User: The target is an OmpR/PhoB-type domain-containing protein, with the sequence MLSNFPFVSGANVTVYPESHELLIAGKSVHCTPALFRLLTVLLKNYCATVSYNSLLDVGDRPLLAREQNLLKVQISYLRRLLKNSRAQLEIKNVYDTGYQARPRR

The starting nanobody is EVQLVESGGGLVQAGGSLRLSCVASGITVSGRQFAWYRQPPGNERDWVATISPNKIEYADSVKGRFTVSRDNAKNTLYLQMNSLEPEDTATYYCWDPEHRIWGQGTLVTVSS

A model of the two together, with the target as the first chain:
């Protein structure tokens, strides 16, 4: 069961869902609960697209404008955290579908 | 107690090859995820490669030159490094993300 894994990794980024810890290059990095949840979902689906609805944990329905804006803002903050921590991971927008975590080129 | 011990580091000329070993004890390497990192002198640790049950992933800087493998009978991970460059000079570590254990490291120096 994927939710019971002790850790999830991609590149030099590792999350520990049980303890809510984020490591980048083996070093602890502070992460808000919202960004931690987002990153965890992306890493559990590493190199695969996660739909916008799944990332927001909402049902299969059209997103509200405020939900779209919230996700865009959250992804922007997540990208900044990854860059500032020298993560070798990028978050790519897959147009009209969702986001994907993958190795930085 | 889980332990990882790297070996095989040394001095090698540019263009040369070297194979590093990481011997595990207290756990089996079979069916588990491990990673190789390196720390260049005066710099932070950089990710090199990850070996997991379903795939092997490499950092762009080493892709095509380095190969990770495991030998379950010897409970050992390997990092085969070919076409070495001076920029590959670093202390190389193996990493167990499940137990959060680093090895002691093995120094690789690539001379021009």
């Amino acid at each position: 069961m994927l939710s019971n894994f002790p850790f999830v990794s991609g590149a030099n980024v590792t999350v520990y869902p049980e303890s809510h810890e984020l490591l980048i290059a083996g070093k602890s990095v502070h992460c808000t609960p919202a960004l931690f949840r987002l990153l965890t979902v992306l890493l559990k689906n590493y190199c695969a697209t996660v739909s916008y609805n799944s990332l927001l944990d909402v049902g299969d329905r059209p997103l509200l404008a405020r939900e779209q804006n919230l996700l865009k803002v959250q992804i922007s903050y997540l990208r900044r955290l990854l860059k500032n921590s020298r993560a070798q991971l990028e978050i790519k927008n897959v147009y009209d579908t969702g986001y994907q975590a993958r190795p930085r080129r | 107690e889980v332990q990882l011990v790297e070996s095989g580091g040394g001095l090698v000329q540019a263009g040369g090859s070297l194979r590093l070993s990481c011997v595990a004890s207290g756990i089996t390497v079979s069916g588990r995820q491990f990673a190789w990192y390196r720390q260049p002198p005066g710099n932070e640790r950089d990710w090199v490669a990850t070996i997991s049950p379903n795939k092997i992933e490499y950092a762009d800087s080493v892709k095509g030159r380095f190969t990770v493998s495991r030998d379950n009978a010897k409970n050992t991970l390997y990092l085969q490094m070919n076409s070495l460059e001076p920029e590959d000079t670093a202390t190389y570590y193996c990493w167990d993300p499940e137990h959060r254990i680093w090895g002691q490291g093995t120094l690789v120096t690539v001379s021009s």

Expert: All structures and outcomes here are computed predictions, and none has been tested by experiment.

User: Numbering each chain sequentially, with no antibody scheme, classify the predicted effect of the binder replacement E57->W on binding as increased, decreased, or unchanged.

Expert: Decreased, in the prediction. The binder's E57, in CDR2, hydrogen bonds to the target's Y46 and rests against it. Tryptophan puts a bulky ring in place of the carboxylate, which probably costs that bond, though the mutant cannot be placed on the target with confidence. The starting design remains the running best.

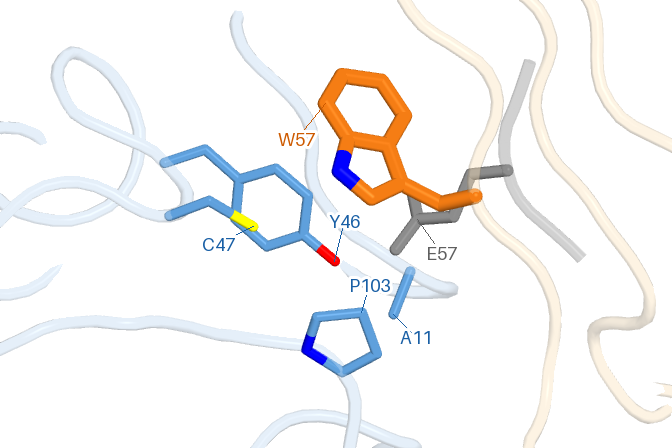
E57->W, with the old side chain gray, the new one orange, and target residues A11, Y46, C47 and P103 blue. Here and below, any dashes link polar atoms that lie close in one sampled model; a bond that most other predictions lack is treated as absent in the text.

User: What does Q33->S do to predicted binding?

Expert: It is predicted to weaken binding greatly. The binder's Q33, in CDR1, lies against the target's F7 and hydrogen bonds to its S9. The mutant has no reliable pose. Serine is still polar, but may be too short to make both contacts.

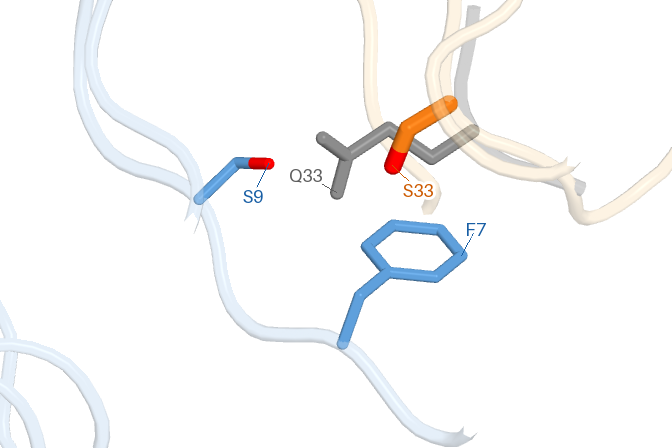
Q33->S beside the target's F7 and S9.

User: Does R100->P make the modelled binder–target association less stable?

Expert: Yes, the modelled association becomes far less stable. The binder's R100, in CDR3, forms a salt bridge with the target's E21 and leans on its Y16. Proline has neither the charge nor the reach, and it constrains the backbone. Any of these could matter, as the mutant's position is unresolved.

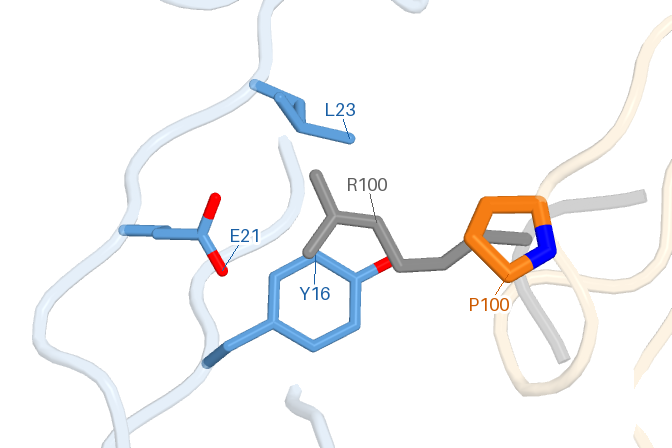
R100->P laid onto the earlier design's pose, with the target's Y16, E21 and L23.

User: Is predicted binding increased, decreased, or unchanged by T50->I?

Expert: Decreased, by a large predicted margin. The binder's T50, in CDR2, only grazes the target's A11, and no dependable complex emerges for the mutant. Isoleucine adds bulk and removes a hydroxyl, but such a faint contact does not explain the loss.

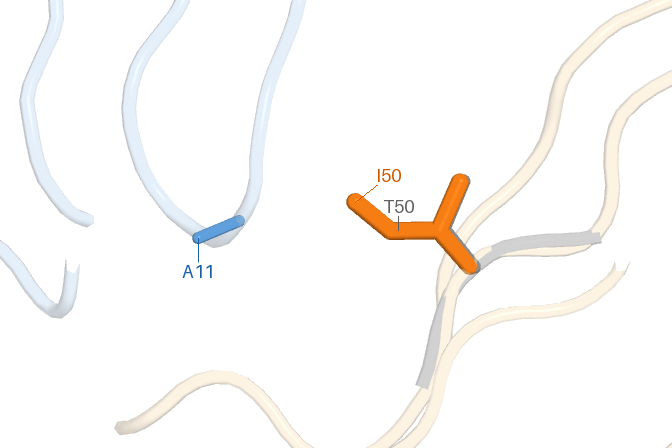
T50->I laid onto the earlier design's pose, near the target's A11.

User: What is P97->R expected to do to binding?

Expert: It sharply weakens predicted binding. The binder's P97, in CDR3, sits against the target's F7 and makes a backbone hydrogen bond to its Y16. A long, charged side chain may not fit where the backbone comes so close, although the mutant's placement is uncertain.

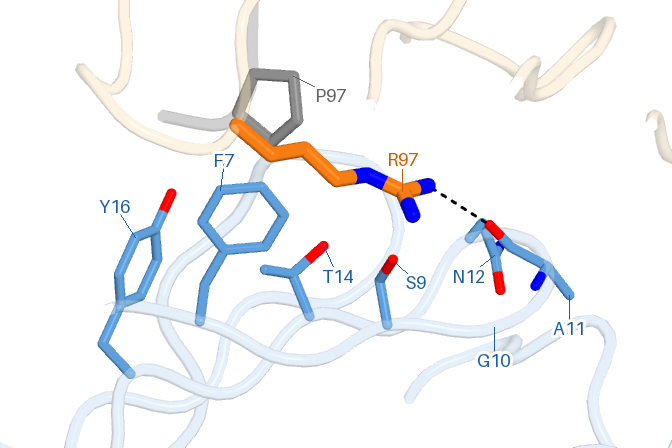
P97->R among target residues including F7, S9, T14 and Y16.

User: Does E57->S make the predicted association less stable?

Expert: Yes, much less stable in the prediction, and without a trustworthy pose. Serine can form hydrogen bonds, but it is neutral and shorter than glutamate, so it probably cannot engage the target's Y46 in the same way.

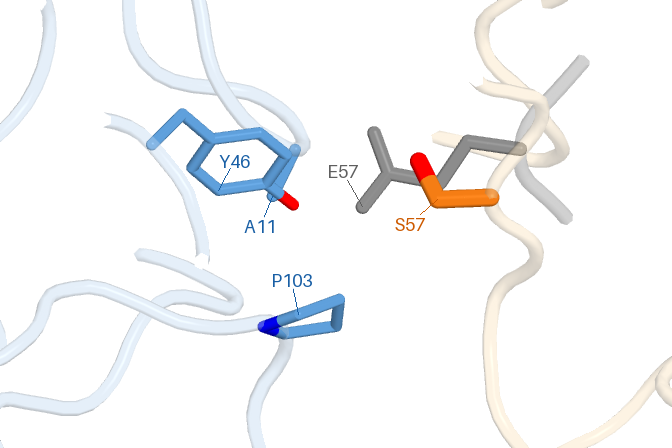
E57->S with the target's A11, Y46 and P103.

User: Classify predicted binding after Q33->N: increased, decreased, or unchanged?

Expert: Greatly decreased, as computed. Asparagine keeps the amide and is just one methylene shorter, yet the mutant finds no convincing position. This suggests that the binder needs glutamine's length to reach the target's S9 while lying against its F7.

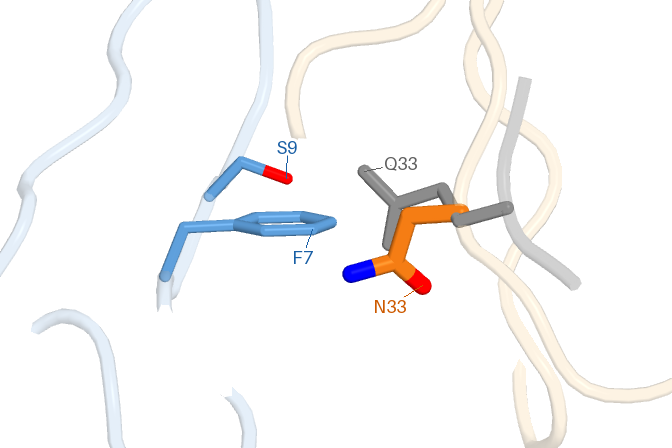
Q33->N next to the target's F7 and S9.

User: What does E57->V do to modelled binding?

Expert: It weakens modelled binding severely. Valine's short, branched, nonpolar side chain cannot hydrogen bond to the target's Y46. The mutant's contacts cannot be read reliably, but hydrophobic surface seems a poor substitute for glutamate here.

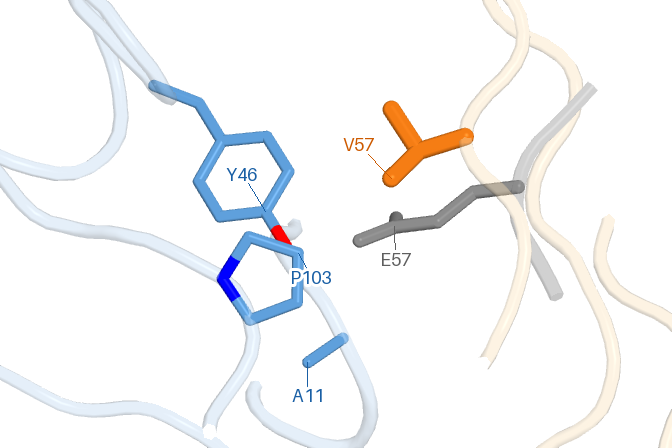
E57->V alongside the target's A11, Y46 and P103.

User: Is the computed association less stable with R100->Y?

Expert: Yes, it is computed to be far less stable, with no well-defined arrangement. Tyrosine could in principle stack with the target's Y16, but like proline it cannot form a salt bridge with the target's E21, so positive charge probably matters. The running best is still the starting design.

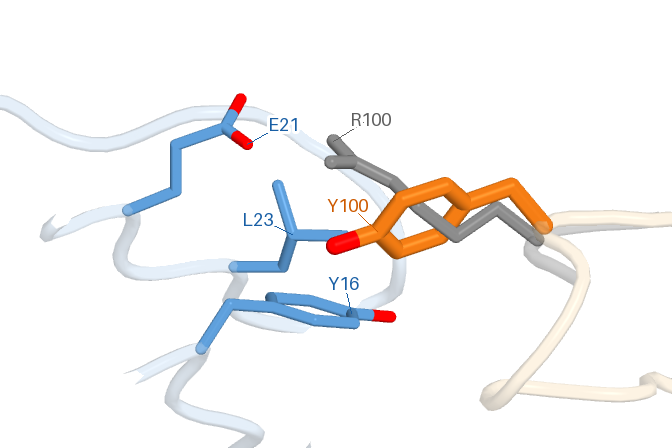
R100->Y laid onto the earlier design's pose, with the target's Y16, E21 and L23.

User: Does P97->A leave predicted binding increased, decreased, or unchanged?

Expert: Increased, and the predicted gain is large. Alanine keeps both the packing against the target's F7 and the backbone hydrogen bond to its Y16, so the contacts alone do not explain it. Perhaps removing proline's ring lets CDR3 settle more comfortably, while a methyl group fits where arginine would crowd. This mutant becomes the running best.

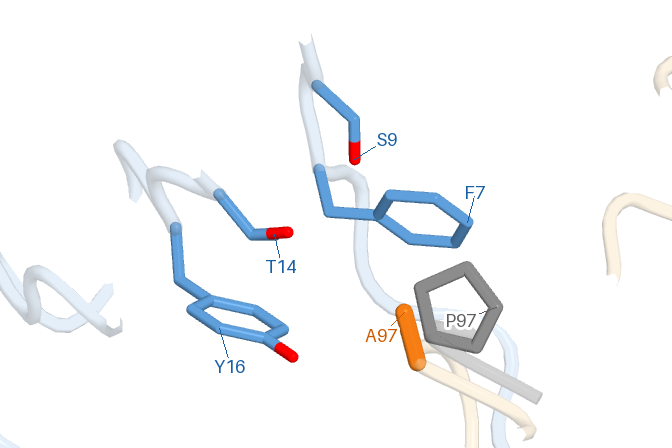
P97->A with the target's F7, S9, T14 and Y16.

User: With A97 carried forward, what does E98->L do to predicted binding?

Expert: It is expected to weaken binding. The binder's E98, in CDR3, touches the target's F7, and leucine touches the target's P6 as well. The added contact does not account for the decline; glutamate may simply suit a partly exposed position better. E98 stays.

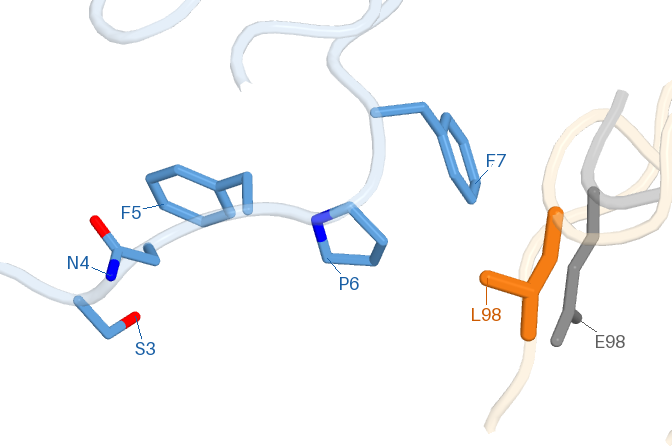
E98->L beside the target's stretch from S3 to F7.

User: Does R32->G make the modelled association less stable?

Expert: Yes, modelled stability falls steeply. Neither residue at this CDR1 position keeps a consistent contact with the target, but the binder's framework Y37 loses its packing against the target's N12. The effect looks indirect: glycine may loosen the loop that carries the binder's Q33.

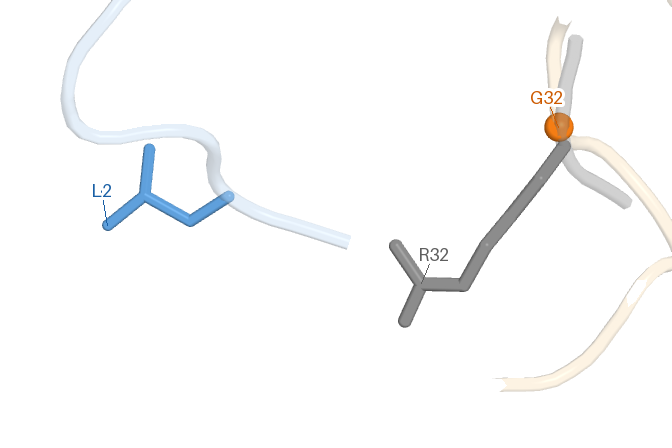
R32->G with the target's L2.

User: Classify the predicted effect of K55->M on binding as increased, decreased, or unchanged.

Expert: Increased, according to the prediction. The binder's K55, in CDR2, only brushes the target's Y46, and methionine makes no persistent contact in this mutant, so the contacts offer no explanation. Removing a positive charge at the edge of the interface might help. The running best now carries A97 and M55.

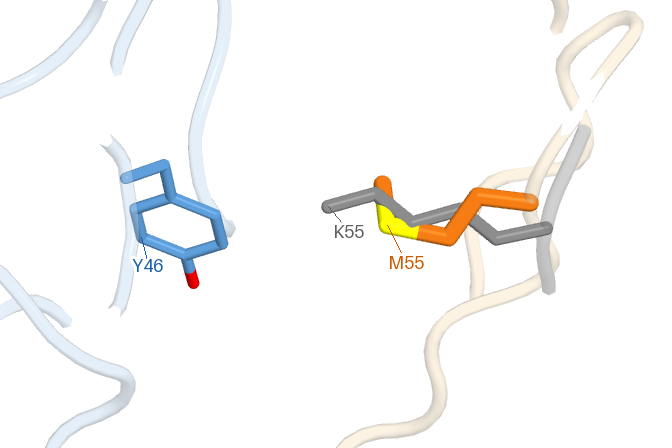
K55->M near the target's Y46.

User: What does Q33->F do to computed binding?

Expert: It weakens computed binding greatly. Phenylalanine lies against the target's F5, F7 and S9 but loses glutamine's hydrogen bond to that serine. Elsewhere, the binder's W102 gains contact with the target's G26, while binder Y37 leaves target N12 and binder W47 loses its backbone hydrogen bond to target Q88. The ring seems to shift the binder, and the extra packing does not compensate.

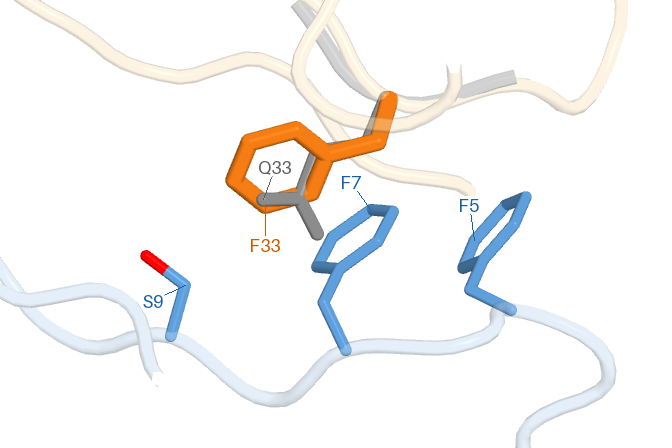
Q33->F with the target's F5, F7 and S9.

User: Does E57->R destabilize the predicted association?

Expert: Yes, the predicted association becomes far less stable, and its geometry is uncertain. Arginine reverses the charge, and its side chain cannot accept a hydrogen bond from the target's Y46. With tryptophan, serine and valine also faring worse, the carboxylate itself appears to be what suits this spot.

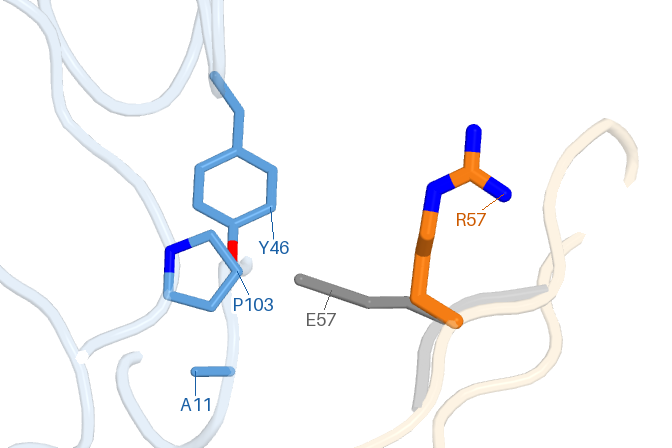
E57->R laid onto the earlier design's pose, with the target's A11, Y46 and P103.

User: Is modelled binding increased, decreased, or unchanged with R32->N?

Expert: Decreased, as modelled. In the running best, the binder's R32 just skims the target's F5, and asparagine does likewise. The losses lie elsewhere: binder Y37 and E98 part from target N12 and P6, respectively, and binder W47 loses its backbone hydrogen bond to target Q88. As with glycine, this suggests that arginine supports the binding geometry indirectly.

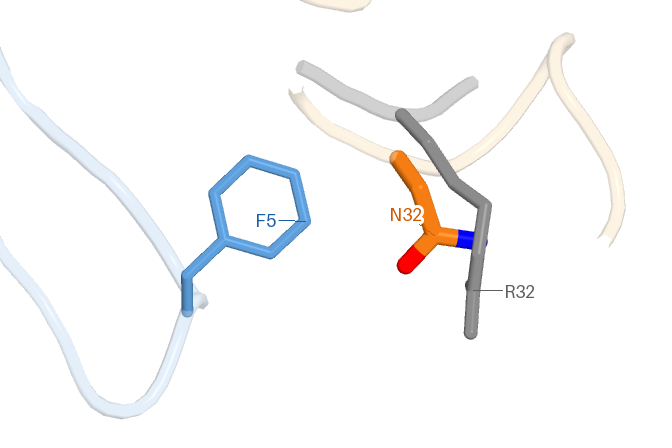
R32->N near the target's F5.

User: What does T50->I do to predicted binding now that A97 and M55 are present?

Expert: It again weakens predicted binding greatly. The binder's threonine lightly touches the target's A11, and isoleucine also grazes its S9. Binder N54 and E57 gain contacts with target L2 and P103, respectively. However, binder Y37 and P53 separate from target N12 and F5, and the backbone hydrogen bond between binder W47 and target Q88 disappears. The extra bulk may tilt the binder.

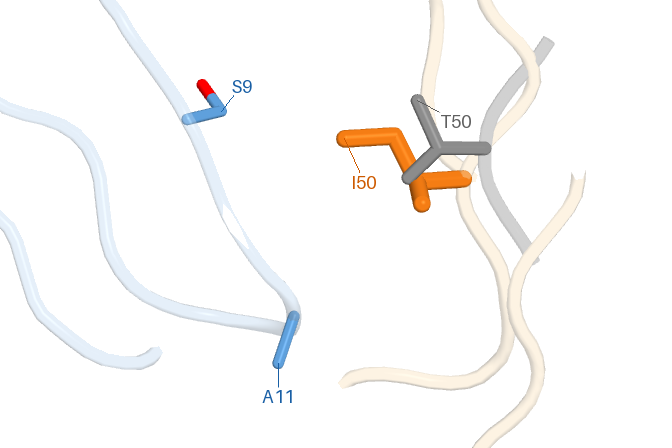
T50->I with the target's S9 and A11.

User: Does A59->L make the computed association less stable?

Expert: No, the computed association becomes more stable. At this CDR2 position, alanine and leucine both make only glancing contact with the target's Q88, which leaves the gain unexplained. Leucine might improve packing within the binder itself. L59 joins A97 and M55 in the running best.

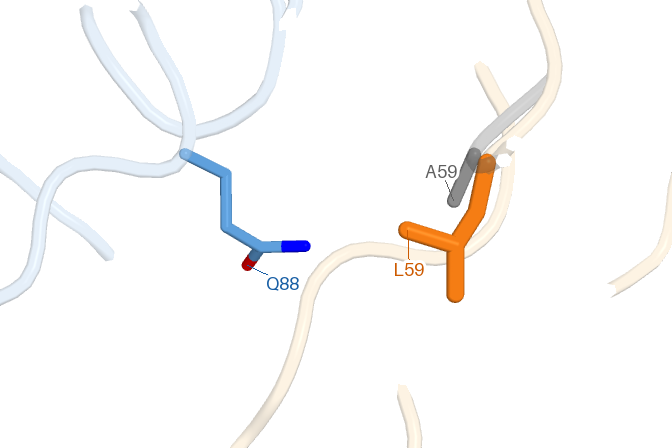
A59->L beside the target's Q88.

User: On that background, classify the predicted effect of Q33->F on binding as increased, decreased, or unchanged.

Expert: Decreased, again by a large predicted margin. Here the binder's Q33 already contacts the target's F5 and F7. Phenylalanine keeps both, but trades the hydrogen bond to the target's S9 for simple packing, and binder E98 loses touch with target P6. Together with the serine and asparagine mutants, this points to a need for both reach and polarity.

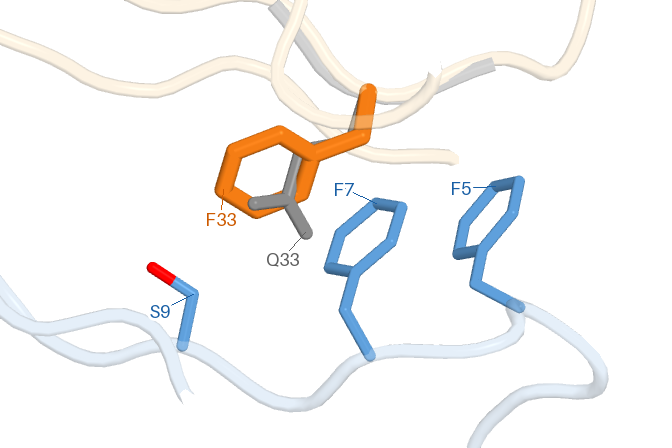
Q33->F among the target's F5, F7 and S9.

User: Which design is best overall?

Expert: The one carrying K55->M, A59->L and P97->A, which is predicted to bind far better than the start and has a confidently modelled interface. Its sequence is EVQLVESGGGLVQAGGSLRLSCVASGITVSGRQFAWYRQPPGNERDWVATISPNMIEYLDSVKGRFTVSRDNAKNTLYLQMNSLEPEDTATYYCWDAEHRIWGQGTLVTVSS

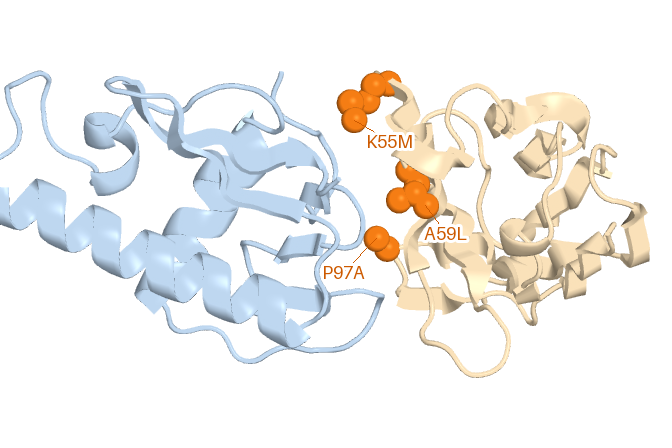
The whole final complex, with the target pale blue, the binder pale orange, and side chains that differ from the start as orange spheres.

User: What does this target want from a binder?

Expert: The predictions favor polar side chains long enough to reach a partner while resting against an aromatic ring. Binder Q33 hydrogen bonds to the target's S9 and lies on its F5 and F7. Binder E57 hydrogen bonds to and touches the target's Y46. Binder R100 pairs with the target's E21 while contacting its Y16 and L23.

They also favor a small residue at binder position 97, where alanine meets the target's F7 and keeps the backbone hydrogen bond to its Y16. Methionine at binder position 55, which rests against target Y46 in the final complex, and leucine at 59 both help, for less certain reasons.

The framework carries part of the modelled interface too, though no replacement tests it. The binder's aromatic Y37 covers target N12 and A25, its W47 covers target A11, N12 and Q88, and its acidic E44 forms a salt bridge with target K27.

The predictions disfavor shortening the binder's Q33 or making it aromatic, giving up the charges of its E57 or R100, and replacing its R32 with glycine or asparagine. They also disfavor isoleucine at binder position 50, arginine at 97 and leucine at 98. On this surface, they favor keeping the existing hydrogen bonds and salt bridges over trading them for extra packing.